Fitting a helical minibinder to a bacterial UPF0235 protein

How does a binder grip a surface where alanines sit among arginines and acidic residues? An alanine offers little more than a methyl group and its backbone, while a charged side chain is costly to pull out of water without a partner. That was the problem posed by this site on GEV05_11515, a UPF0235 protein from Betaproteobacteria.

The target sequence: MTPRHRSAQPLPVWAKARPDGAGLVLTLHVQPGARASGPAGRHGEALKLRIAAPATDNKANEALGAFLQRSLGVPRASIRIAHGRSSRHKVVEIAAEPQSVAARLNAWDRGETP

The starting minibinder, 73 residues long: EEEEEEEEEEEEEERERIRERFWRLGTSLTRRVRSRAAKRAFWRLMRKYGDRSDARSYNRFKREMLRALRAAQ

Backbone model:
């Protein structure tokens, strides 16, 4: 709508558009037990994400979904953990237009907190 | 206290099952109708109905999704 760079924002290395174009895939390293949820830099090729929830699978996963919903402004049903529900290394899919969240994801990659 | 925790887990499992229905329907339909309009309808209707993980919201999402895709064909 304004500068052309806005319409061509790349995704960070830990985020990719889905092949079908219907959303995006995030590769995350999730660290439960934190005081506050938020990005904490890269962990390999994943984004490290601290989650304020107990280390139990269901509570940590629920809190992850709620955090992504709030921080990215996407509906809860658009978020699913495709792989790694019982692992710190998770693959999360989001049913949203990739460019609608790209700026926020790039800010997280640069270490900017929400 | 243990019974309350089990009840909360069952409720979250049901919400997750409903969220999977949103995903399955939306992605199967946008895969069949490969158009920008179909993807935009999916994202728009997910935003409209996807915050509530209950059967009523899913049924409204389904109805409008099917209507939007018929109009796009």
């Amino acid at each position: 709508m304004t500068p052309r760079h806005r319409s061509a924002q790349p995704l960070p290395v830990w985020a990719k558009a889905r092949p079908d174009g219907a959303g995006l895939v995030l590769t995350l390293h999730v660290q439960p037990g934190a005081r506050a949820s938020g990005p904490a830099g890269r962990h390999g090729e994943a984004l490290k994400l601290r989650i304020a929830a107990p280390a139990t699978d269901n509570k940590a996963n629920e809190a992850l979904g709620a955090f992504l919903q709030r921080s990215l402004g996407v509906p809860r049903a658009s978020i699913r953990i495709a792989h790694g529900r019982s692992s710190r290394h998770k693959v999360v899919e989001i049913a949203a237009e990739p460019q609608s969240v790209a700026a926020r994801l790039n800010a997280w990659d640069r270490g900017e907190t929400p | 206290e243990e019974e309350e925790e089990e009840e909360e887990e069952e409720e979250e499992e049901e919400r997750e099952r409903i969220r999977e229905r949103f995903w399955r329907l939306g992605t199967s339909l946008t895969r069949r109708v490969r158009s920008r309009a179909a993807k935009r309808a999916f994202w728009r209707l997910m935003r409209k109905y996807g915050d509530r993980s209950d059967a009523r919201s899913y049924n409204r999402f389904k109805r409008e999704m099917l209507r939007a895709l018929r109009a796009a064909q």

The binder met the target through its first two helices and the loop after them. All structures and binding changes here were computed by a predictive model, and none was measured.

The first mutant combined Lys39Trp/Met46Leu/Arg47Gln/Gly50Ser, and its expected binding was far weaker than the starting design's. In the second helix, Lys39 had rested against target Gly21 and Ala22, Met46 against target Ala77 and Ser78, and Arg47 against target Pro75. In the loop, Gly50 had shared a backbone hydrogen bond with target Ala77. The mutant could not be placed reliably on the target, and no single mutation could be blamed. The starting design remained the current lead.

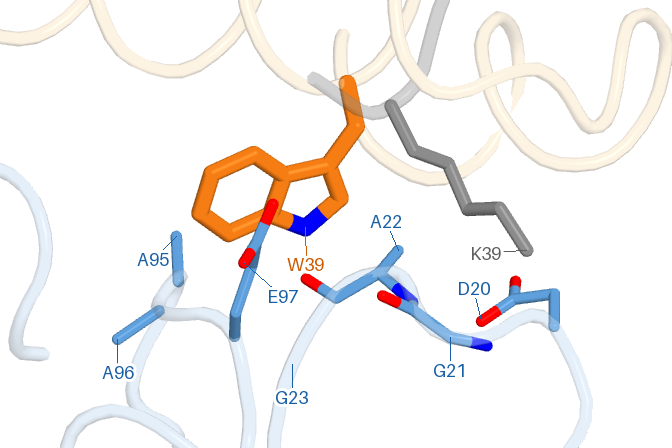
Lys39Trp, with the old side chain in gray, the new one in orange, and target residues including Gly21 and Ala22 in blue. Each close-up shows one of several predicted models, with close polar atoms joined by dashes; the text goes by what most predictions agree on, which may be fewer bonds.

Trp43Phe, in the second helix, had higher predicted affinity than the current lead. The tryptophan had hydrogen-bonded to the backbone of target Ala22 and touched target Ala96, Glu97 and Pro98. Phenylalanine gave up that bond and Pro98, but lay against Ala22, Ala95, Ala96 and Glu97. Elsewhere, binder Lys39 gained a hydrogen bond to the backbone of target Asp20, while binder Glu16 lost its salt bridge to target Arg85. The smaller ring may have let the binder settle differently, and it was carried forward.

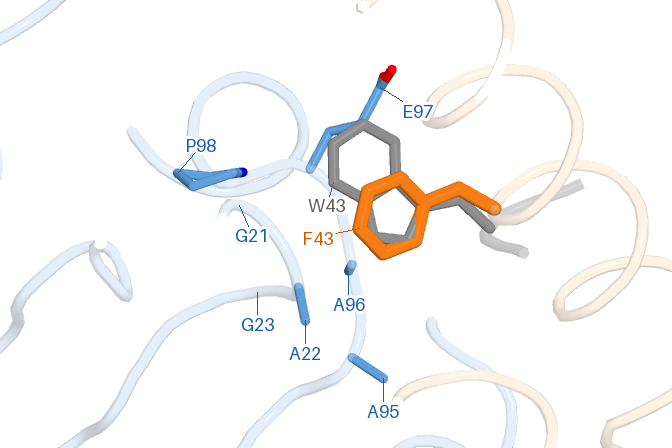
Trp43Phe beside target Ala22 and Ala95 through Pro98.

Making Arg19Pro in the first helix sent predicted binding sharply down. The arginine had leaned on target Arg76 and Ala77 despite the like charge, and without it no dependable complex emerged. Proline both removes that long side chain and tends to break helices.

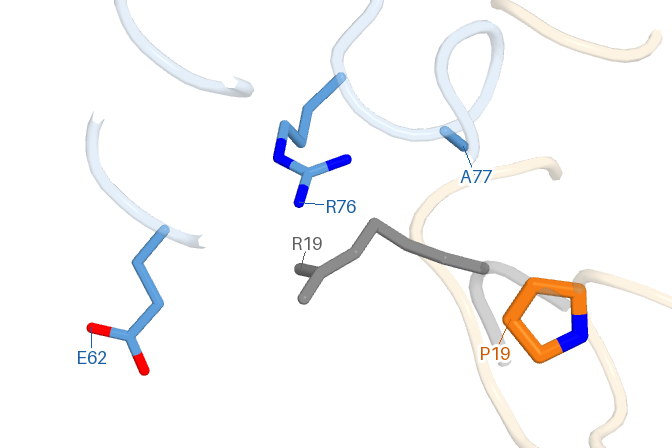
Arg19Pro near target Glu62, Arg76 and Ala77.

For Met46Lys, binding was expected to be much weaker. In the current lead, this methionine only grazed target Pro75, Ser78 and Ala95, and lysine's contacts were similarly faint. The likely cost was an unpaired charge in a mostly nonpolar spot.

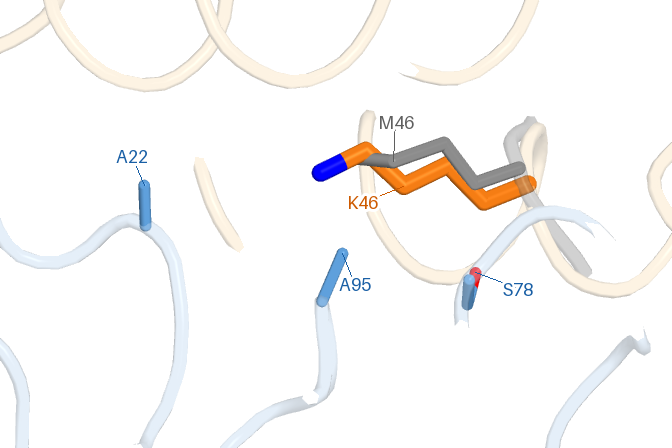
Met46Lys with target Ala22, Ser78 and Ala95.

Met46Leu also had far lower predicted affinity. Leucine pressed against target Ala77 and Ser78, but binder Trp23, Thr30 and Arg31 lost their packing against target Ile79, Ala22 and Asp20, respectively. A branched side chain may have fitted locally at the first helix's expense.

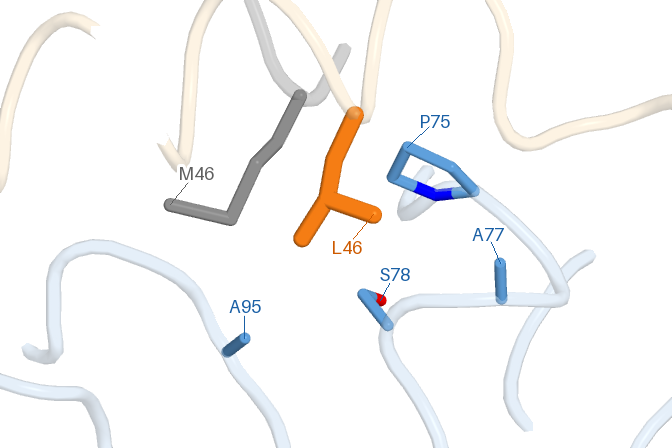
Met46Leu among target Pro75, Ala77, Ser78 and Ala95.

With Arg47Met, modelled binding stayed put. Methionine made fuller contact with target Pro75, which arginine had only brushed, but the added nonpolar contact brought no evident benefit. The binder kept Arg47.

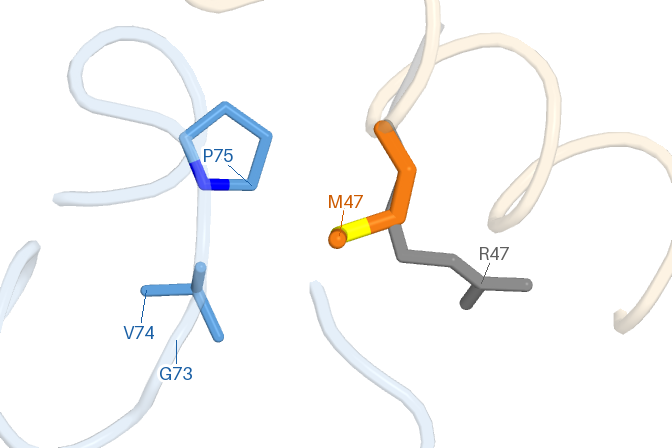
Arg47Met beside target Val74 and Pro75.

The Arg19Tyr mutant was expected to bind far more weakly than the current lead. Arginine's contacts with target Arg76 and Ala77 gave way to an uncertain binding arrangement. Since tyrosine fits a helix much better than proline does, the two results suggested that arginine itself mattered, perhaps for its long, flexible stem.

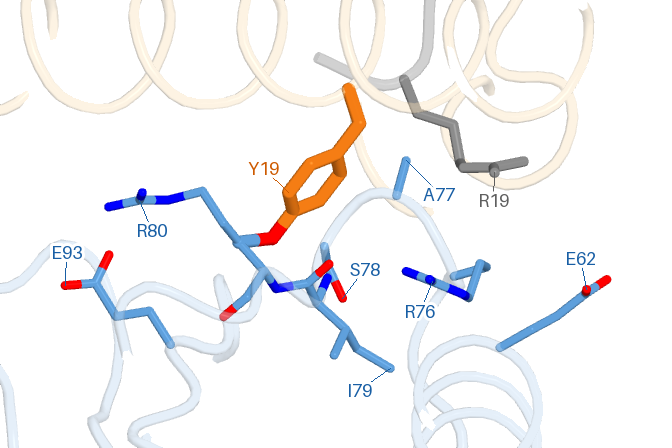
Arg19Tyr with target residues including Arg76 and Ala77.

Trp23Phe, in the first helix, gave higher predicted affinity. Phenylalanine retained tryptophan's contacts with target Ser78, Arg80, Glu93 and Ala95 while releasing Ile79 and Ile94, and binder Thr27 now reached target Ala22. A compact ring apparently sat more comfortably against these strands. Phe23 joined Phe43 in the current lead.

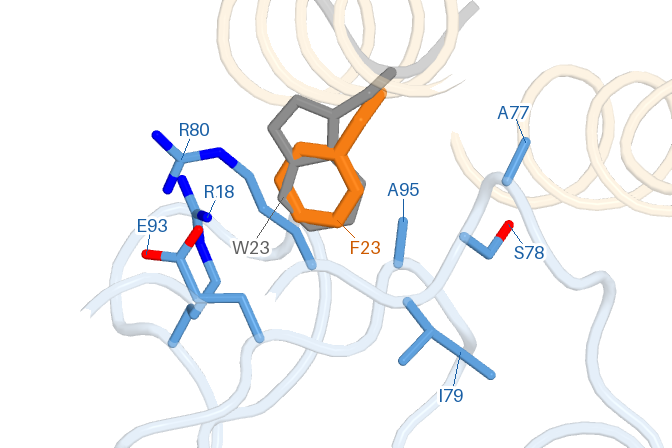
Trp23Phe against target Ser78, Arg80, Glu93 and Ala95.

Making Thr30Val, farther along that helix, lowered predicted binding. Both side chains touched target Ala22, and binder Phe42 and Met46 gained packing, but binder Lys39 lost its hydrogen bond to the backbone of target Asp20. That loss may have outweighed the gains in this setting.

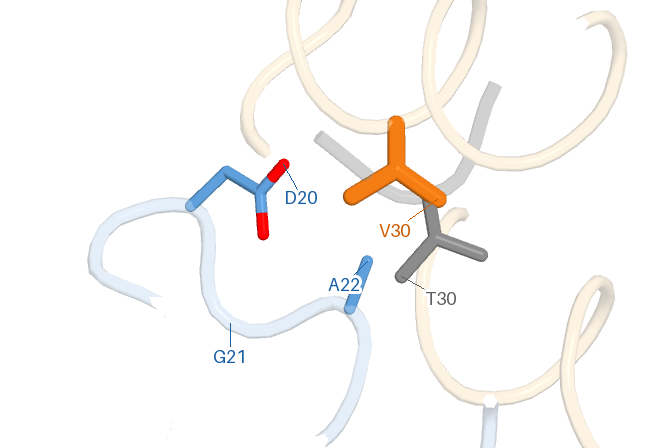
Thr30Val beside target Asp20, Gly21 and Ala22.

For Lys39Tyr, expected binding was much weaker. Tyrosine preserved lysine's hydrogen bond to the target's Asp20 backbone and its contact with Gly21. It also reached target Ala22, which binder Thr30 no longer touched. The ring may have crowded this loop, though the contacts hardly explained so large a drop.

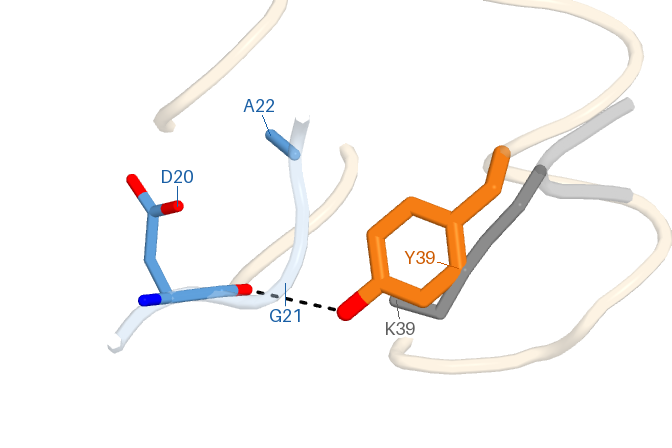
Lys39Tyr near target Asp20, Gly21 and Ala22.

Phe22Arg, in the binder's first helix, had far lower predicted affinity than the current lead. The phenylalanine had covered target Ala77, which arginine scarcely reached. Binder Lys39 also lost its bond to target Asp20, and binder Asp51 its contact with target Pro75. A positive charge was plausibly unwelcome beside the alanine's methyl group.

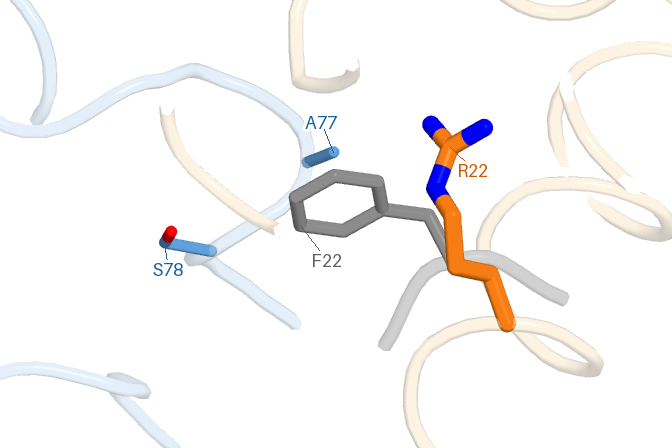
Phe22Arg with target Ala77 and Ser78.

Making Asp51Asn in the loop left predicted binding about where it was. Both residues hydrogen-bonded to target Gln69 and the backbone of target Arg76, and both lay against target Pro75. The negative charge therefore seemed dispensable, but the mutation was not adopted on its own.

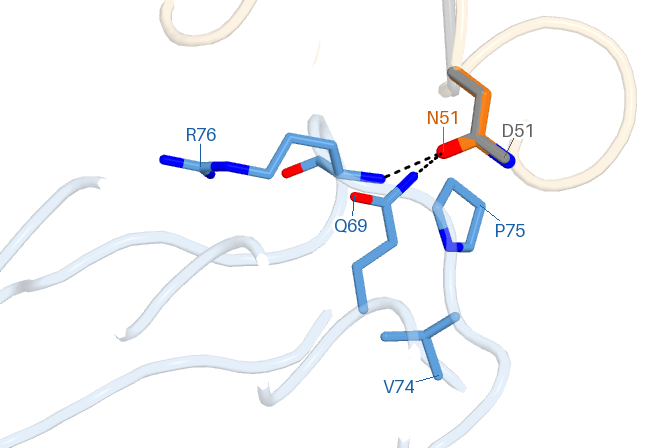
Asp51Asn beside target Gln69, Pro75 and Arg76.

For Glu1Asn/Gly26His/Thr30Val/Asp51Asn, binding was expected to be stronger than the current lead's, and all four were carried forward. Binder position 1 made no lasting target contact either way, while His26 brushed target Ala22 and Ala95, which glycine had not steadily touched. Val30 and Asn51 kept their predecessors' contacts. In the second helix, Met46 closed onto target Ala77 and Ser78, and Arg47 formed a salt bridge with target Glu97. No one mutation could take the credit. Thr30Val alone had been unfavorable and Asp51Asn neutral, so a combination could succeed even with an unpromising member.

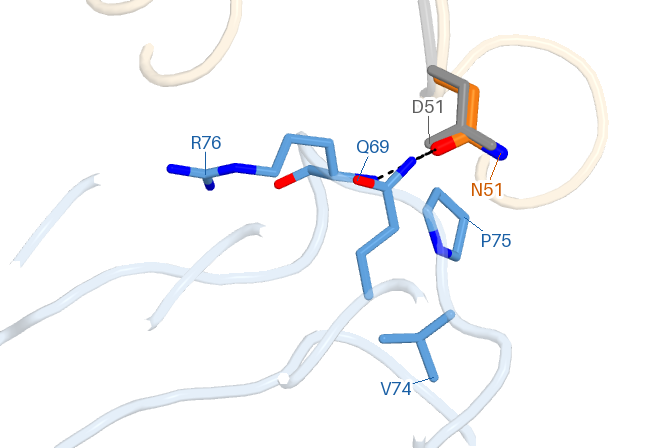
Asp51Asn in the combined mutant, with target Gln69, Pro75 and Arg76.

Phe22Ala had a predicted affinity similar to the current lead's and was not kept. The binder's new alanine only skimmed target Ala77, where the ring had packed. This suggested that the earlier arginine had suffered from its charge or length more than from the missing ring.

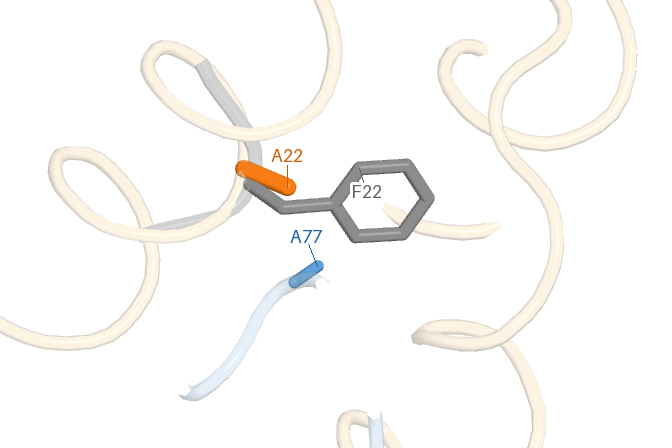
Phe22Ala opposite target Ala77.

With Phe23Tyr, modelled binding again held steady. The ring retained its packing, and the added hydroxyl hydrogen-bonded to target Arg18 and Glu93. Those bonds may only have repaid the cost of taking polar groups out of water. The binder kept Phe23.

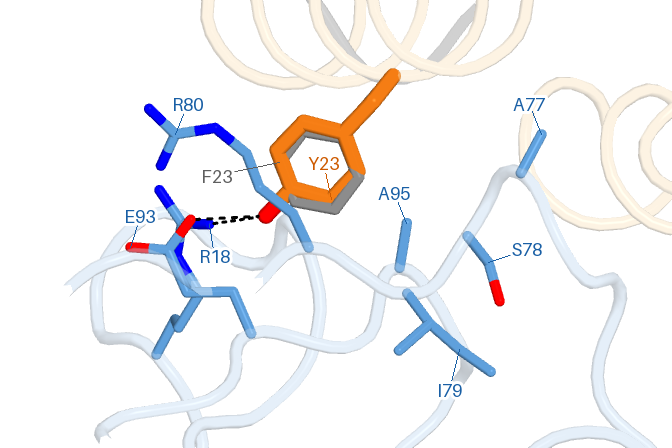
Phe23Tyr among target Arg18, Ser78, Arg80, Glu93 and Ala95.

For Glu20Gln/Phe22Asp/Val30Ile/Arg31Gly, all in the first helix, expected binding was far weaker, with no reliable bound structure. Binder Glu20 and Arg31 had formed salt bridges with target Arg80 and Asp20, respectively. The mutations removed both binder charges, put an acid at the position facing target Ala77, enlarged the side chain facing target Ala22, and introduced a helix-loosening glycine. Their effects could not be separated.

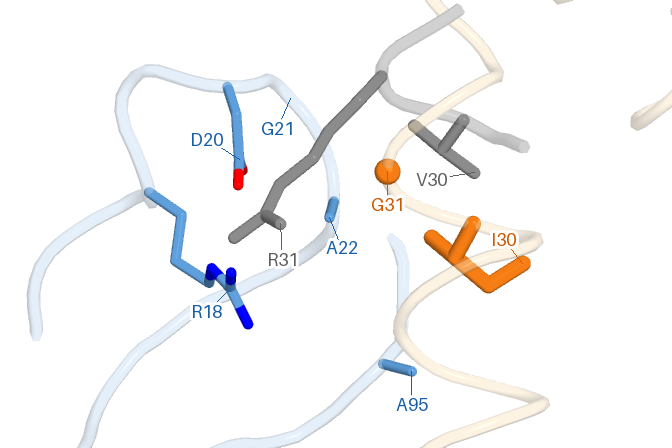
Val30Ile and Arg31Gly laid onto the earlier design's pose, near target Arg18, Asp20 and Ala22.

The best design overall carried Glu1Asn/Trp23Phe/Gly26His/Thr30Val/Trp43Phe/Asp51Asn. It had a confidently modelled interface and was predicted to bind far better than the starting design.

Its sequence: NEEEEEEEEEEEEERERIRERFFRLHTSLVRRVRSRAAKRAFFRLMRKYGNRSDARSYNRFKREMLRALRAAQ

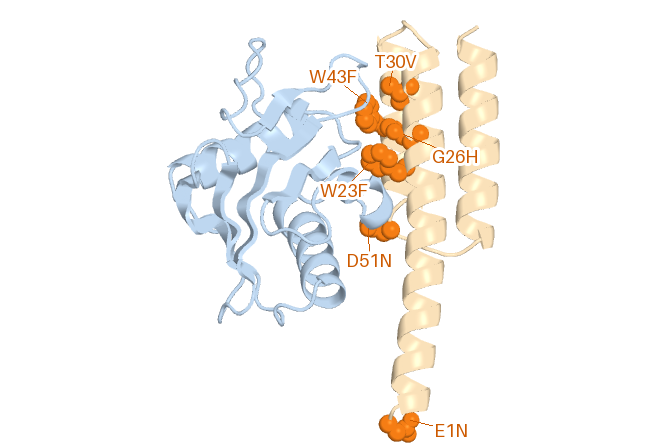
The final complex, with the target in pale blue, the binder in pale orange, and side chains that differ from the start as orange spheres.

For this target, the predictions favored compact aromatic rings over tryptophan at binder positions 23 and 43, the first against the target's Arg80 and Glu93 strands and the second between its Ala22 and Ala95 loops. They favored flexible, uncharged methionine at binder position 46, arginine at 19 and lysine at 39. Binder position 51 accepted either aspartate or asparagine for hydrogen bonding, position 47 tolerated methionine, and valine at 30 was favored only as part of a combination. The final interface also included salt bridges from binder Glu20 and Arg31 and backbone bonds from Gly50, though none of these residues was tested alone.

The changes to avoid in the binder, by these predictions, were charge at 22 or 46, leucine at 46, proline or tyrosine at 19, and a bulky ring at 39. Extra contacts at one position were a poor guide to predicted binding, which seemed to depend more on how well both helices sat on the target together.